Designing an antibody against a Bacillaceae DUF1659 protein

A lysine on an exposed β-strand marks this site on the DUF1659 domain-containing protein from Bacillaceae. In the starting antibody Fv, acidic side chains from both the heavy and light chains meet it. All structures and binding effects here are computed, not measured.

Target: MAISNPFDTNVQLVFDAGVDGEGKPVFKKRTYSNFKTDSTPDQIYQVAQALSSLNNLPLYSVQRVDKHEIVE

Starting design: VH: QVQLVQSGGGLVQPGGSLRVSCAASGFTLNDYFMDWVRQAPGKGFEWVGRSKNKADNYTTEYAASVRGRFTISRHTSEDLLYLELNTVKTEDTAVYFCAREQGEYFGDGYILTGFDIWGQGTMVTVSS VL: DIQMTQSPSSVSASVGDRVIITCRASQGDNIEVAWYQQKPGRAPRLLIYDAIFLQSGVPSRFSGRGSGTEFTLTINSLQPEDFATYYCQQNEVVPLTFGGGTKVEIK

Folding the sequences together gives this model.
């Protein structure tokens, strides 16, 4: 029976950066690597909130991207 | 088969004018931000400018080196993008590429992620 | 304006080698980066977007890493079709700017 082994976890954060001179919303996307593959959603969101506080930009979204190896 | 096919180009004297064209096939040009990027012989790339899509009224932005001299425009019903080079200088000698933006929307906000489709390039030579 | 500095400017390598290309931004904090491949006489091809994600149709031997102002493109097992010039590009701030390129040559 095949099993799935996670080996790489990356997180994309999208921050609300206000509006431009034409009044259009501005967003900043940041990709962070080297998360532990066993990180929980609560742990990831806690890190995202800390990053939001440090750069003083509200979070718009938090996305997790995992890679898995399928083995027998 | 999504592609961009370029035409125009050639030799022009300093101070002269030239138009290069970019035709879309397999997609609707009006839906995309489109860019011009140039590459001088044996050199890297320089972004020339951008035309936003229909939703943003096709507004344009230019690199400082070409602002006031170059104009990006569209023929919206024909899926054509143009670059008009005016008052050209020898420094404008390059292969000119049109490129389609790959982007993401967050509400009305837009984030460019890369140029996913490129034209084949058009050589413009500015020489006396 | 954000300047993008690539290193090395060229590398001589054999089929099967691992090649690592570095790109640094002069300013900004965790900017967005794309990577392109260009063969002579041809248009560039998008390889990597958002610093780490493979564009559709790009072989898995290509990978991107990085954050902040420093980014790498890795080719894990160089193939004959990978001999080309590679460029990074920042996508966050107009004017959009490219690295100076890294030429990967057959040894």
């Amino acid at each position: 029976m095949a099993i799935s082994n996670p080996f790489d976890t990356n997180v994309q954060l999208v921050f609300d950066a206000g509006v431009d001179g034409e009044g259009k919303p501005v967003f900043k996307k940041r990709t962070y690597s080297n998360f532990k593959t066993d990180s929980t959603p609560d742990q990831i969101y806690q890190v995202a909130q800390a990053l939001s506080s440090l750069n003083n930009l509200p979070l718009y979204s938090v996305q997790r991207v995992d890679k898995h190896e399928i083995v027998e | 088969q999504v592609q961009l096919v370029q035409s125009g180009g050639g030799l022009v004297q300093p101070g002269g004018s030239l138009r290069v064209s970019c035709a879309a096939s397999g997609f609707t040009l009006n839906d995309y931000f489109m860019d011009w990027v140039r590459q001088a012989p044996g050199k890297g790339f320089e972004w020339v400018g951008r035309s936003k899509n229909k939703a943003d009224n096709y507004t344009t932005e230019y690199a400082a080196s070409v602002r006031g001299r170059f104009t990006i425009s569209r023929h919206t019903s024909e899926d054509l993008l143009y670059l008009e080079l005016n008052t050209v200088k020898t420094e404008d000698t390059a292969v000119y590429f049109c490129a389609r933006e790959q982007g993401e929307y967050f509400g009305d906000g837009y984030i460019l992620t890369g140029f996913d489709i490129w034209g084949q390039g058009t050589m413009v030579t500015v020489s006396s | 304006d954000i300047q993008m500095t690539q290193s090395p400017s060229s590398v001589s390598a054999s089929v099967g080698d691992r090649v690592i290309i570095t790109c640094r931004a002069s300013q900004g904090d965790n900017i967005e980066v794309a990577w392109y491949q260009q063969k002579p006489g041809r248009a560039p091809r998008l390889l990597i977007y958002d610093a780490i994600f493979l564009q559709s149709g790009v072989p898995s031997r290509f990978s991107g890493r990085g954050s902040g102002t420093e980014f790498t493109l890795t080719i894990n097992s160089l193939q004959p079709e990978d001999f080309a010039t590679y460029y990074c590009q920042q996508n966050e701030v107009v004017p959009l700017t490219f690295g100076g390129g890294t030429k990967v040559e057959i040894k």

The lysine is K29. Antibody residues carry H: (heavy) or L: (light), target residues have no prefix, and numbering runs sequentially along each chain. Each trial makes replacements in the template, the best design so far.

1. Problem: Is the variant with H:D108→M and H:I111→W worth synthesizing for tighter binding? Solution: No, it is predicted to bind far worse. In the template, these CDR-H3 residues rest against P25 and F27 respectively. The variant has no reliable pose. Tryptophan may crowd F27, but neither replacement can be blamed alone.

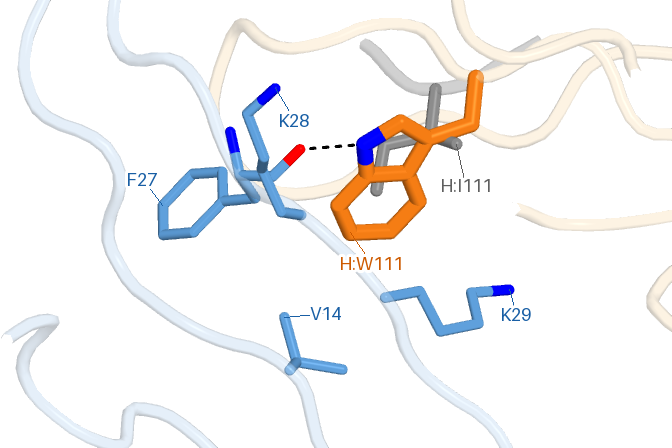
H:I111→W near F27 and K29, with the old side chain gray, the new one orange and target residues blue. These views use one predicted model apiece and draw its polar contacts as dashes; some don't hold up in repeat predictions, and the text doesn't count them.

2. Problem: Would L:I52→L bind less well than the template? Solution: No, it is expected to bind about as well. This CDR-L2 isoleucine touches N10 and T31, while leucine keeps only T31. A similar hydrocarbon side chain apparently suffices.

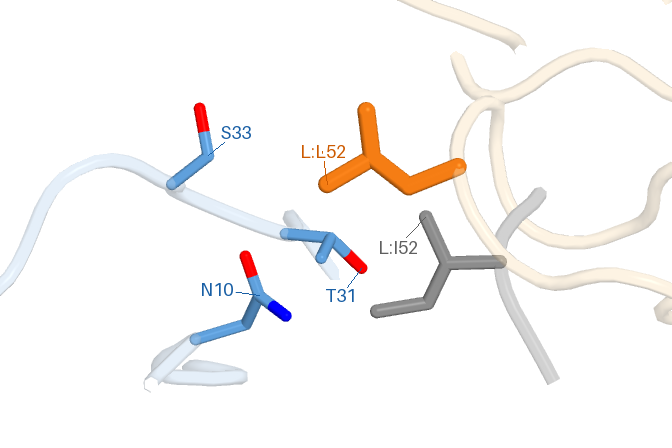
L:I52→L with N10, T31 and S33.

3. Problem: Does L:N30→L retain less affinity? Solution: No, predicted affinity is about the same. The CDR-L1 asparagine lies against R30, with a backbone hydrogen bond to it. Leucine meets F15, K28 and L57 instead, so new nonpolar contact may offset the loss.

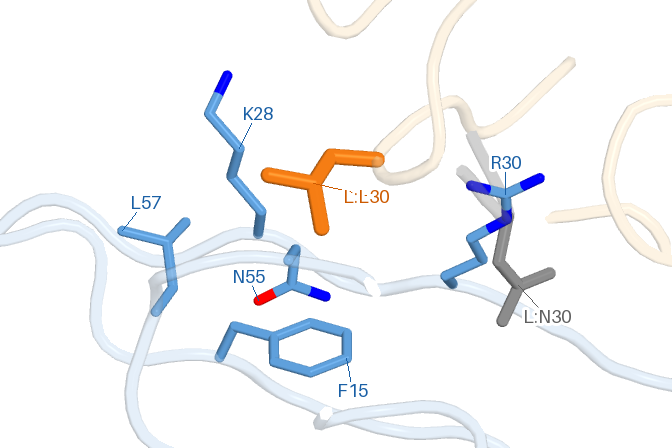
L:N30→L near F15, K28, R30 and L57, with the old binder laid onto the new pose.

4. Problem: Would H:G109→T with H:I111→K bind more weakly or more strongly? Solution: Much more weakly, the model predicts. In CDR-H3, the glycine grazes P25 and F27, and the isoleucine leans on F27. The variant finds no dependable placement. Added bulk at the glycine, a positive charge near K29, or both could be responsible.

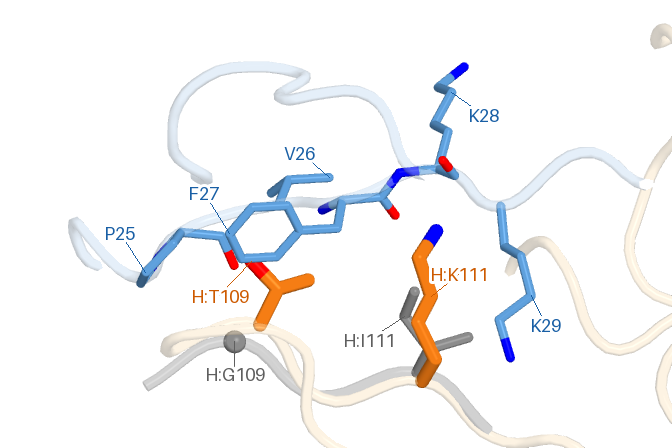
H:G109→T and H:I111→K along P25 to K29, with the variant laid onto the earlier pose.

5. Problem: Is L:V93→D worth synthesizing? Solution: Yes, it is predicted to bind better. Neither side chain holds a steady target contact at this CDR-L3 position, so direct contacts do not explain the gain. Longer-range attraction to the basic K28 is plausible. L:D93 joins the template.

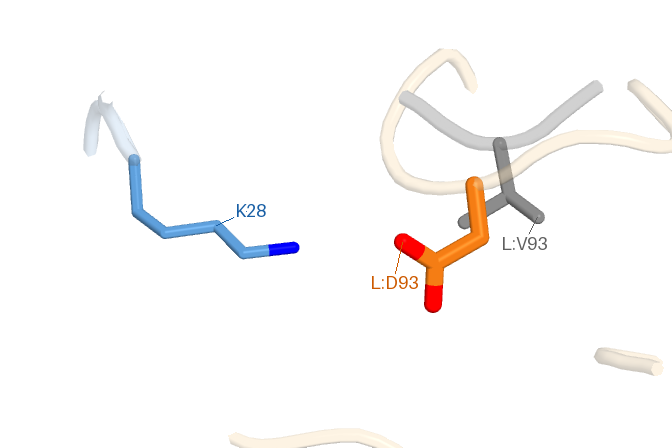
L:V93→D with K28.

6. Problem: Would H:Y110→F bind less well? Solution: Yes, less well by prediction. Neither ring at this CDR-H3 position touches the target consistently here. Elsewhere, L:D50 settles against K29 and framework residue L:R65 reaches D8 and S33. The contacts leave the decline unexplained, though the tyrosine hydroxyl is the only group removed.

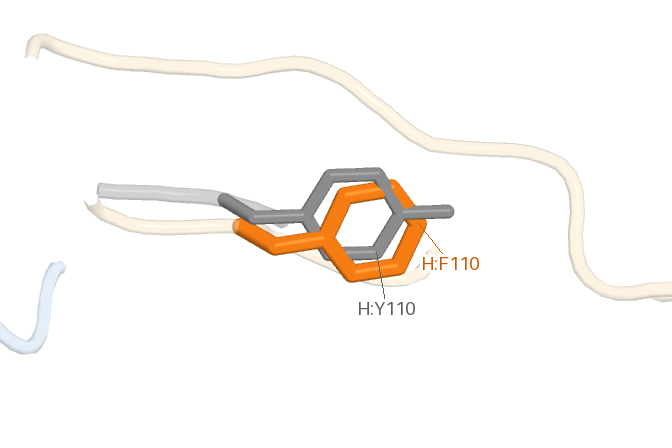
H:Y110→F, with no target residue close enough to draw.

7. Problem: Does H:E104→R with L:D50→S retain less affinity? Solution: No, computed affinity stays about level. These CDR-H3 and CDR-L2 acids give up their salt bridges to K29, and L:D50 its hydrogen bond to Q12. Arginine hydrogen-bonds to Q63, and serine to K29. L:E32 drops its bonds to T31 and pairs with K29, perhaps compensating.

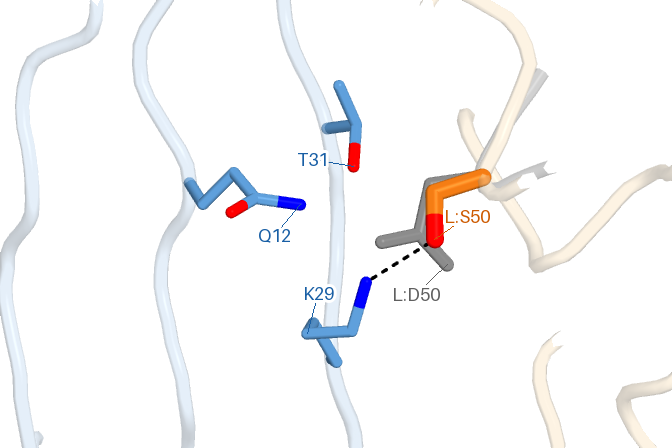
L:D50→S with Q12, K29 and T31.

8. Problem: Would H:D108→S bind more weakly or more strongly? Solution: More weakly, according to the prediction. Serine sits against P25 just as aspartate does, so the contacts offer no reason for the drop.

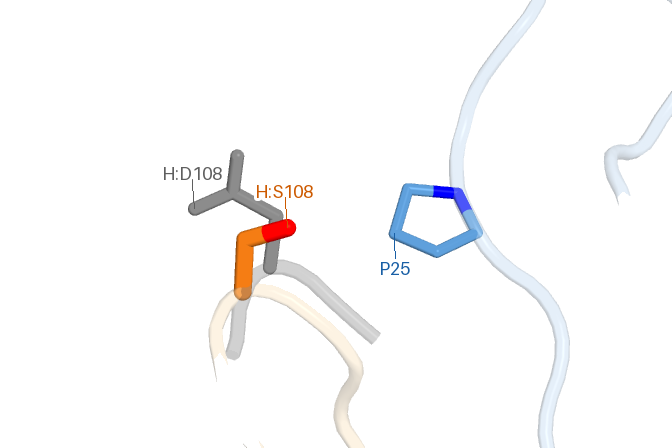
H:D108→S with P25.

9. Problem: Is H:T113→H worth synthesizing? Solution: No, predicted binding is far worse. The CDR-H3 threonine only brushes K29, yet with histidine the complex cannot be modelled reliably. The larger ring may crowd the lysine or disturb the loop.

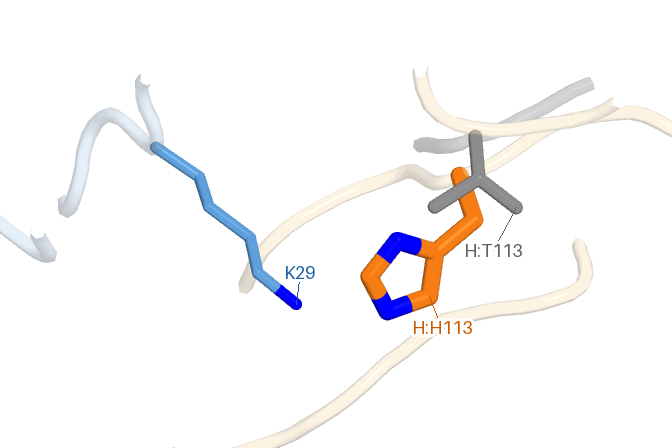
H:T113→H with K29.

10. Problem: Would L:E32→N bind less well? Solution: No, it is predicted to bind better. The CDR-L1 glutamate lies against K29 and R30 and hydrogen-bonds to T31, including its backbone. Asparagine merely skims K29, while L:D50 gains contact with that lysine. A shorter, neutral side chain may ease crowding among the acids there. L:N32 is carried forward.

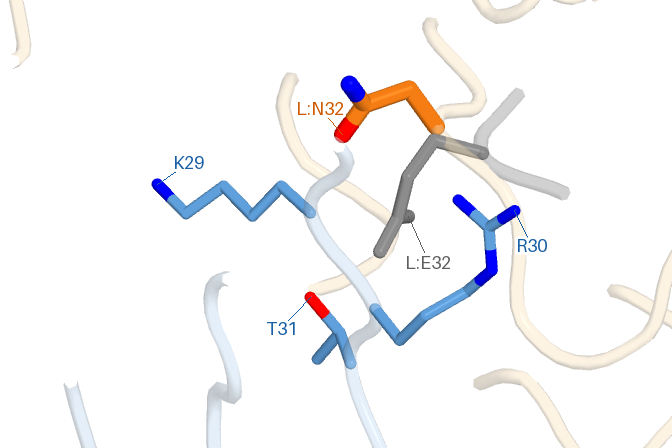
L:E32→N with K29, R30 and T31.

11. Problem: Does H:D108→P retain less affinity? Solution: Yes, its expected affinity is lower. Proline preserves the contact with P25, as serine does, so that contact again fails to explain the result. Proline's rigid backbone may suit the loop poorly.

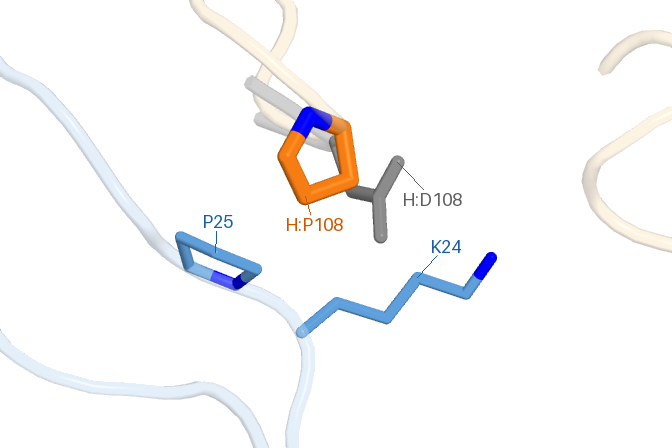
H:D108→P with K24 and P25.

12. Problem: Would H:G103→A with L:N30→G bind more weakly or more strongly? Solution: More strongly, the model predicts. Position H:103 in CDR-H3 has no steady target contact before or after. L:N30 touches R30 and Y32 and hydrogen-bonds to the T31 backbone, whereas glycine bonds to R30 through its own backbone. In CDR-H2, H:A55 and H:D56 gain hydrogen bonds to G21, and H:A55 meets E22. Salt bridges from H:D56 to K24 and L:E92 to K28 disappear. The antibody seems to reseat itself, and neither replacement earns sole credit. Both enter the template.

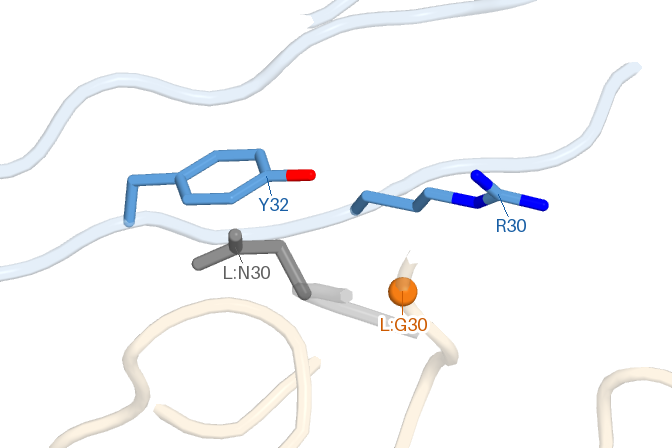
L:N30→G with R30 and Y32, with the old binder laid onto the new pose.

13. Problem: Is H:D108→Y worth synthesizing? Solution: Probably not, as predicted binding looks unchanged. Aspartate rests on P25, while tyrosine only grazes K24 and P25. Negative charge therefore seems dispensable here, despite the results with serine and proline.

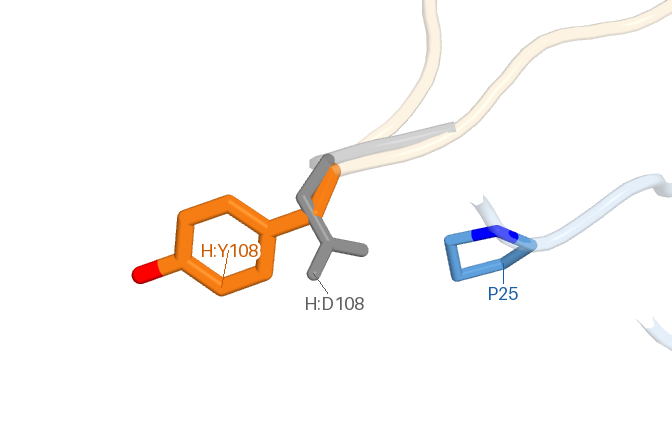
H:D108→Y with P25.

14. Problem: Would L:E92→D bind less well? Solution: No, about as well in the model. Either acid at this CDR-L3 position forms a salt bridge with R30 and a backbone hydrogen bond to K28. The flexible arginine probably accommodates the shorter reach.

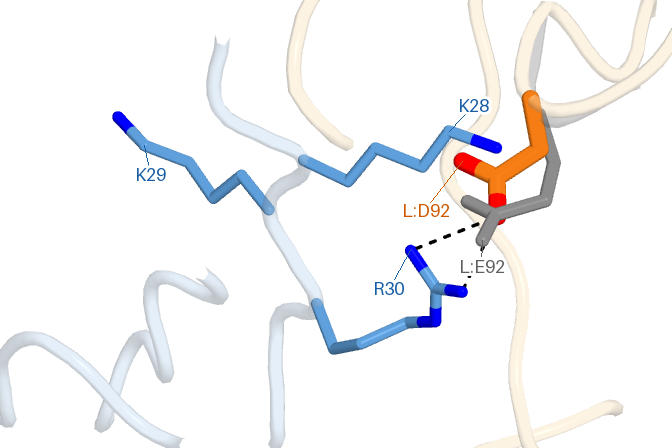
L:E92→D with K28, K29 and R30.

15. Problem: Does H:Y110→M with L:D29→G retain less affinity? Solution: Yes, predicted affinity falls. By now H:Y110 hydrogen-bonds to D20 and lies against D20 and V26. Methionine keeps only the backbone pairing with P25 and F27. In CDR-L1, glycine keeps the backbone bond to R30 but loses contact with L54. H:D108 also leaves P25, while H:D56 meets D20. Either lost side chain could matter.

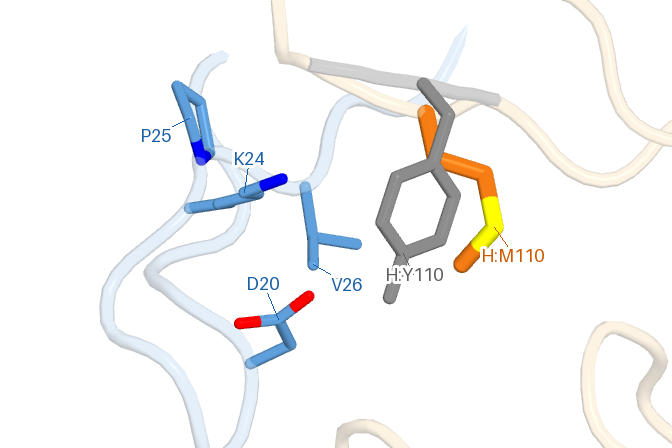
H:Y110→M with D20, P25 and V26.

16. Problem: Would H:G109→M bind more weakly or more strongly? Solution: Far more weakly, by prediction. Glycine makes only slight contact with P25 and F27, but methionine alone is enough to leave the pose uncertain. The loop probably needs glycine's small size or backbone freedom beside the strand.

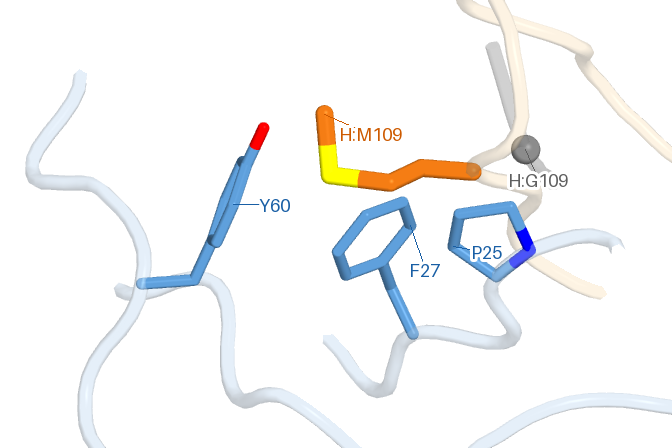
H:G109→M near P25, F27 and Y60, with the variant laid onto the earlier pose.

17. Problem: Is H:G109→D with L:E92→I worth synthesizing? Solution: No, it is expected to bind far worse. No trustworthy pose emerges. Aspartate adds bulk where glycine skirts P25 and F27, and isoleucine cannot reproduce the salt bridge to R30. The glycine's loss may be enough, but this trial cannot separate the effects.

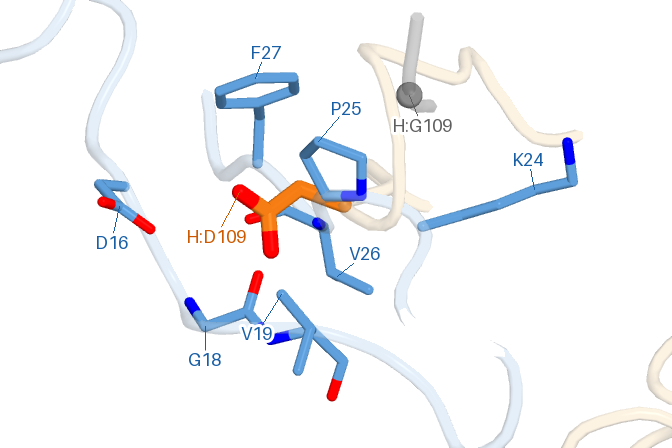
H:G109→D near P25, V26 and F27, with the variant laid onto the earlier pose.

18. Problem: Would H:Y110→D with H:I111→T bind less well? Solution: Yes, far less well in the prediction. The tyrosine engages D20 and V26, and the isoleucine covers F27 and K29. The variant has no convincing placement. Aspartate could repel D20, and threonine offers F27 less nonpolar surface, but their shares are unknown.

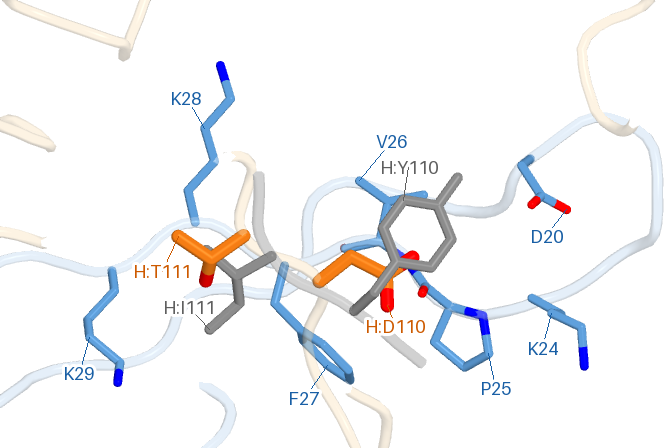
H:Y110→D and H:I111→T near D20, V26, F27 and K29, with the variant laid onto the earlier pose.

The best design comes from trial 12 and carries H:G103→A, L:N30→G, L:E32→N and L:V93→D. It is predicted to bind far better than the start, with a confidently modelled interface.

Final design: VH: QVQLVQSGGGLVQPGGSLRVSCAASGFTLNDYFMDWVRQAPGKGFEWVGRSKNKADNYTTEYAASVRGRFTISRHTSEDLLYLELNTVKTEDTAVYFCAREQAEYFGDGYILTGFDIWGQGTMVTVSS VL: DIQMTQSPSSVSASVGDRVIITCRASQGDGINVAWYQQKPGRAPRLLIYDAIFLQSGVPSRFSGRGSGTEFTLTINSLQPEDFATYYCQQNEDVPLTFGGGTKVEIK

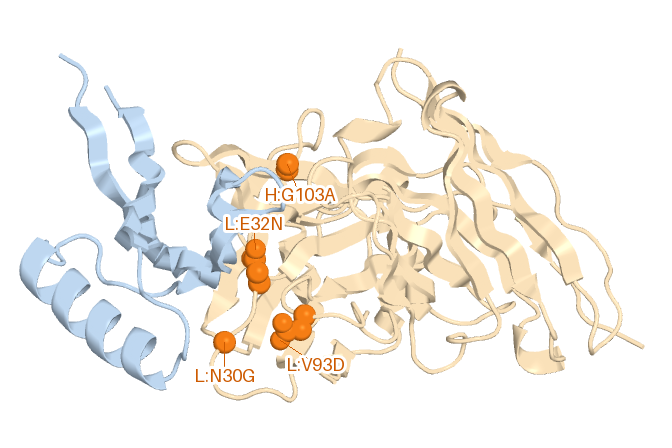
The final complex, with the target pale blue, the binder pale orange and side chains that differ from the start as orange spheres.

What does this target want? The predictions favor a CDR-H3 that pairs with the P25–F27 backbone, with glycine at H:109 and tyrosine at H:110 reaching D20. Hydrophobic side chains complete the modelled fit: H:F106 against V14, F27 and Y60, H:I111 against F27, and L:I52 and L:F53 near V65.

Acids face the basic stretch, with H:E104 and L:D50 at K29, either acid at L:92 for R30, and L:D93 at K28 in the final model. Yet more charge is not always favored, since neutral asparagine outdoes glutamate at L:32. Glycine at L:30 is favored together with alanine at H:103.

The predictions argue against side chains at H:109, histidine at H:113, serine or proline at H:108, and replacing H:Y110. Changing H:I111 also looks risky, though it is only tried alongside other replacements.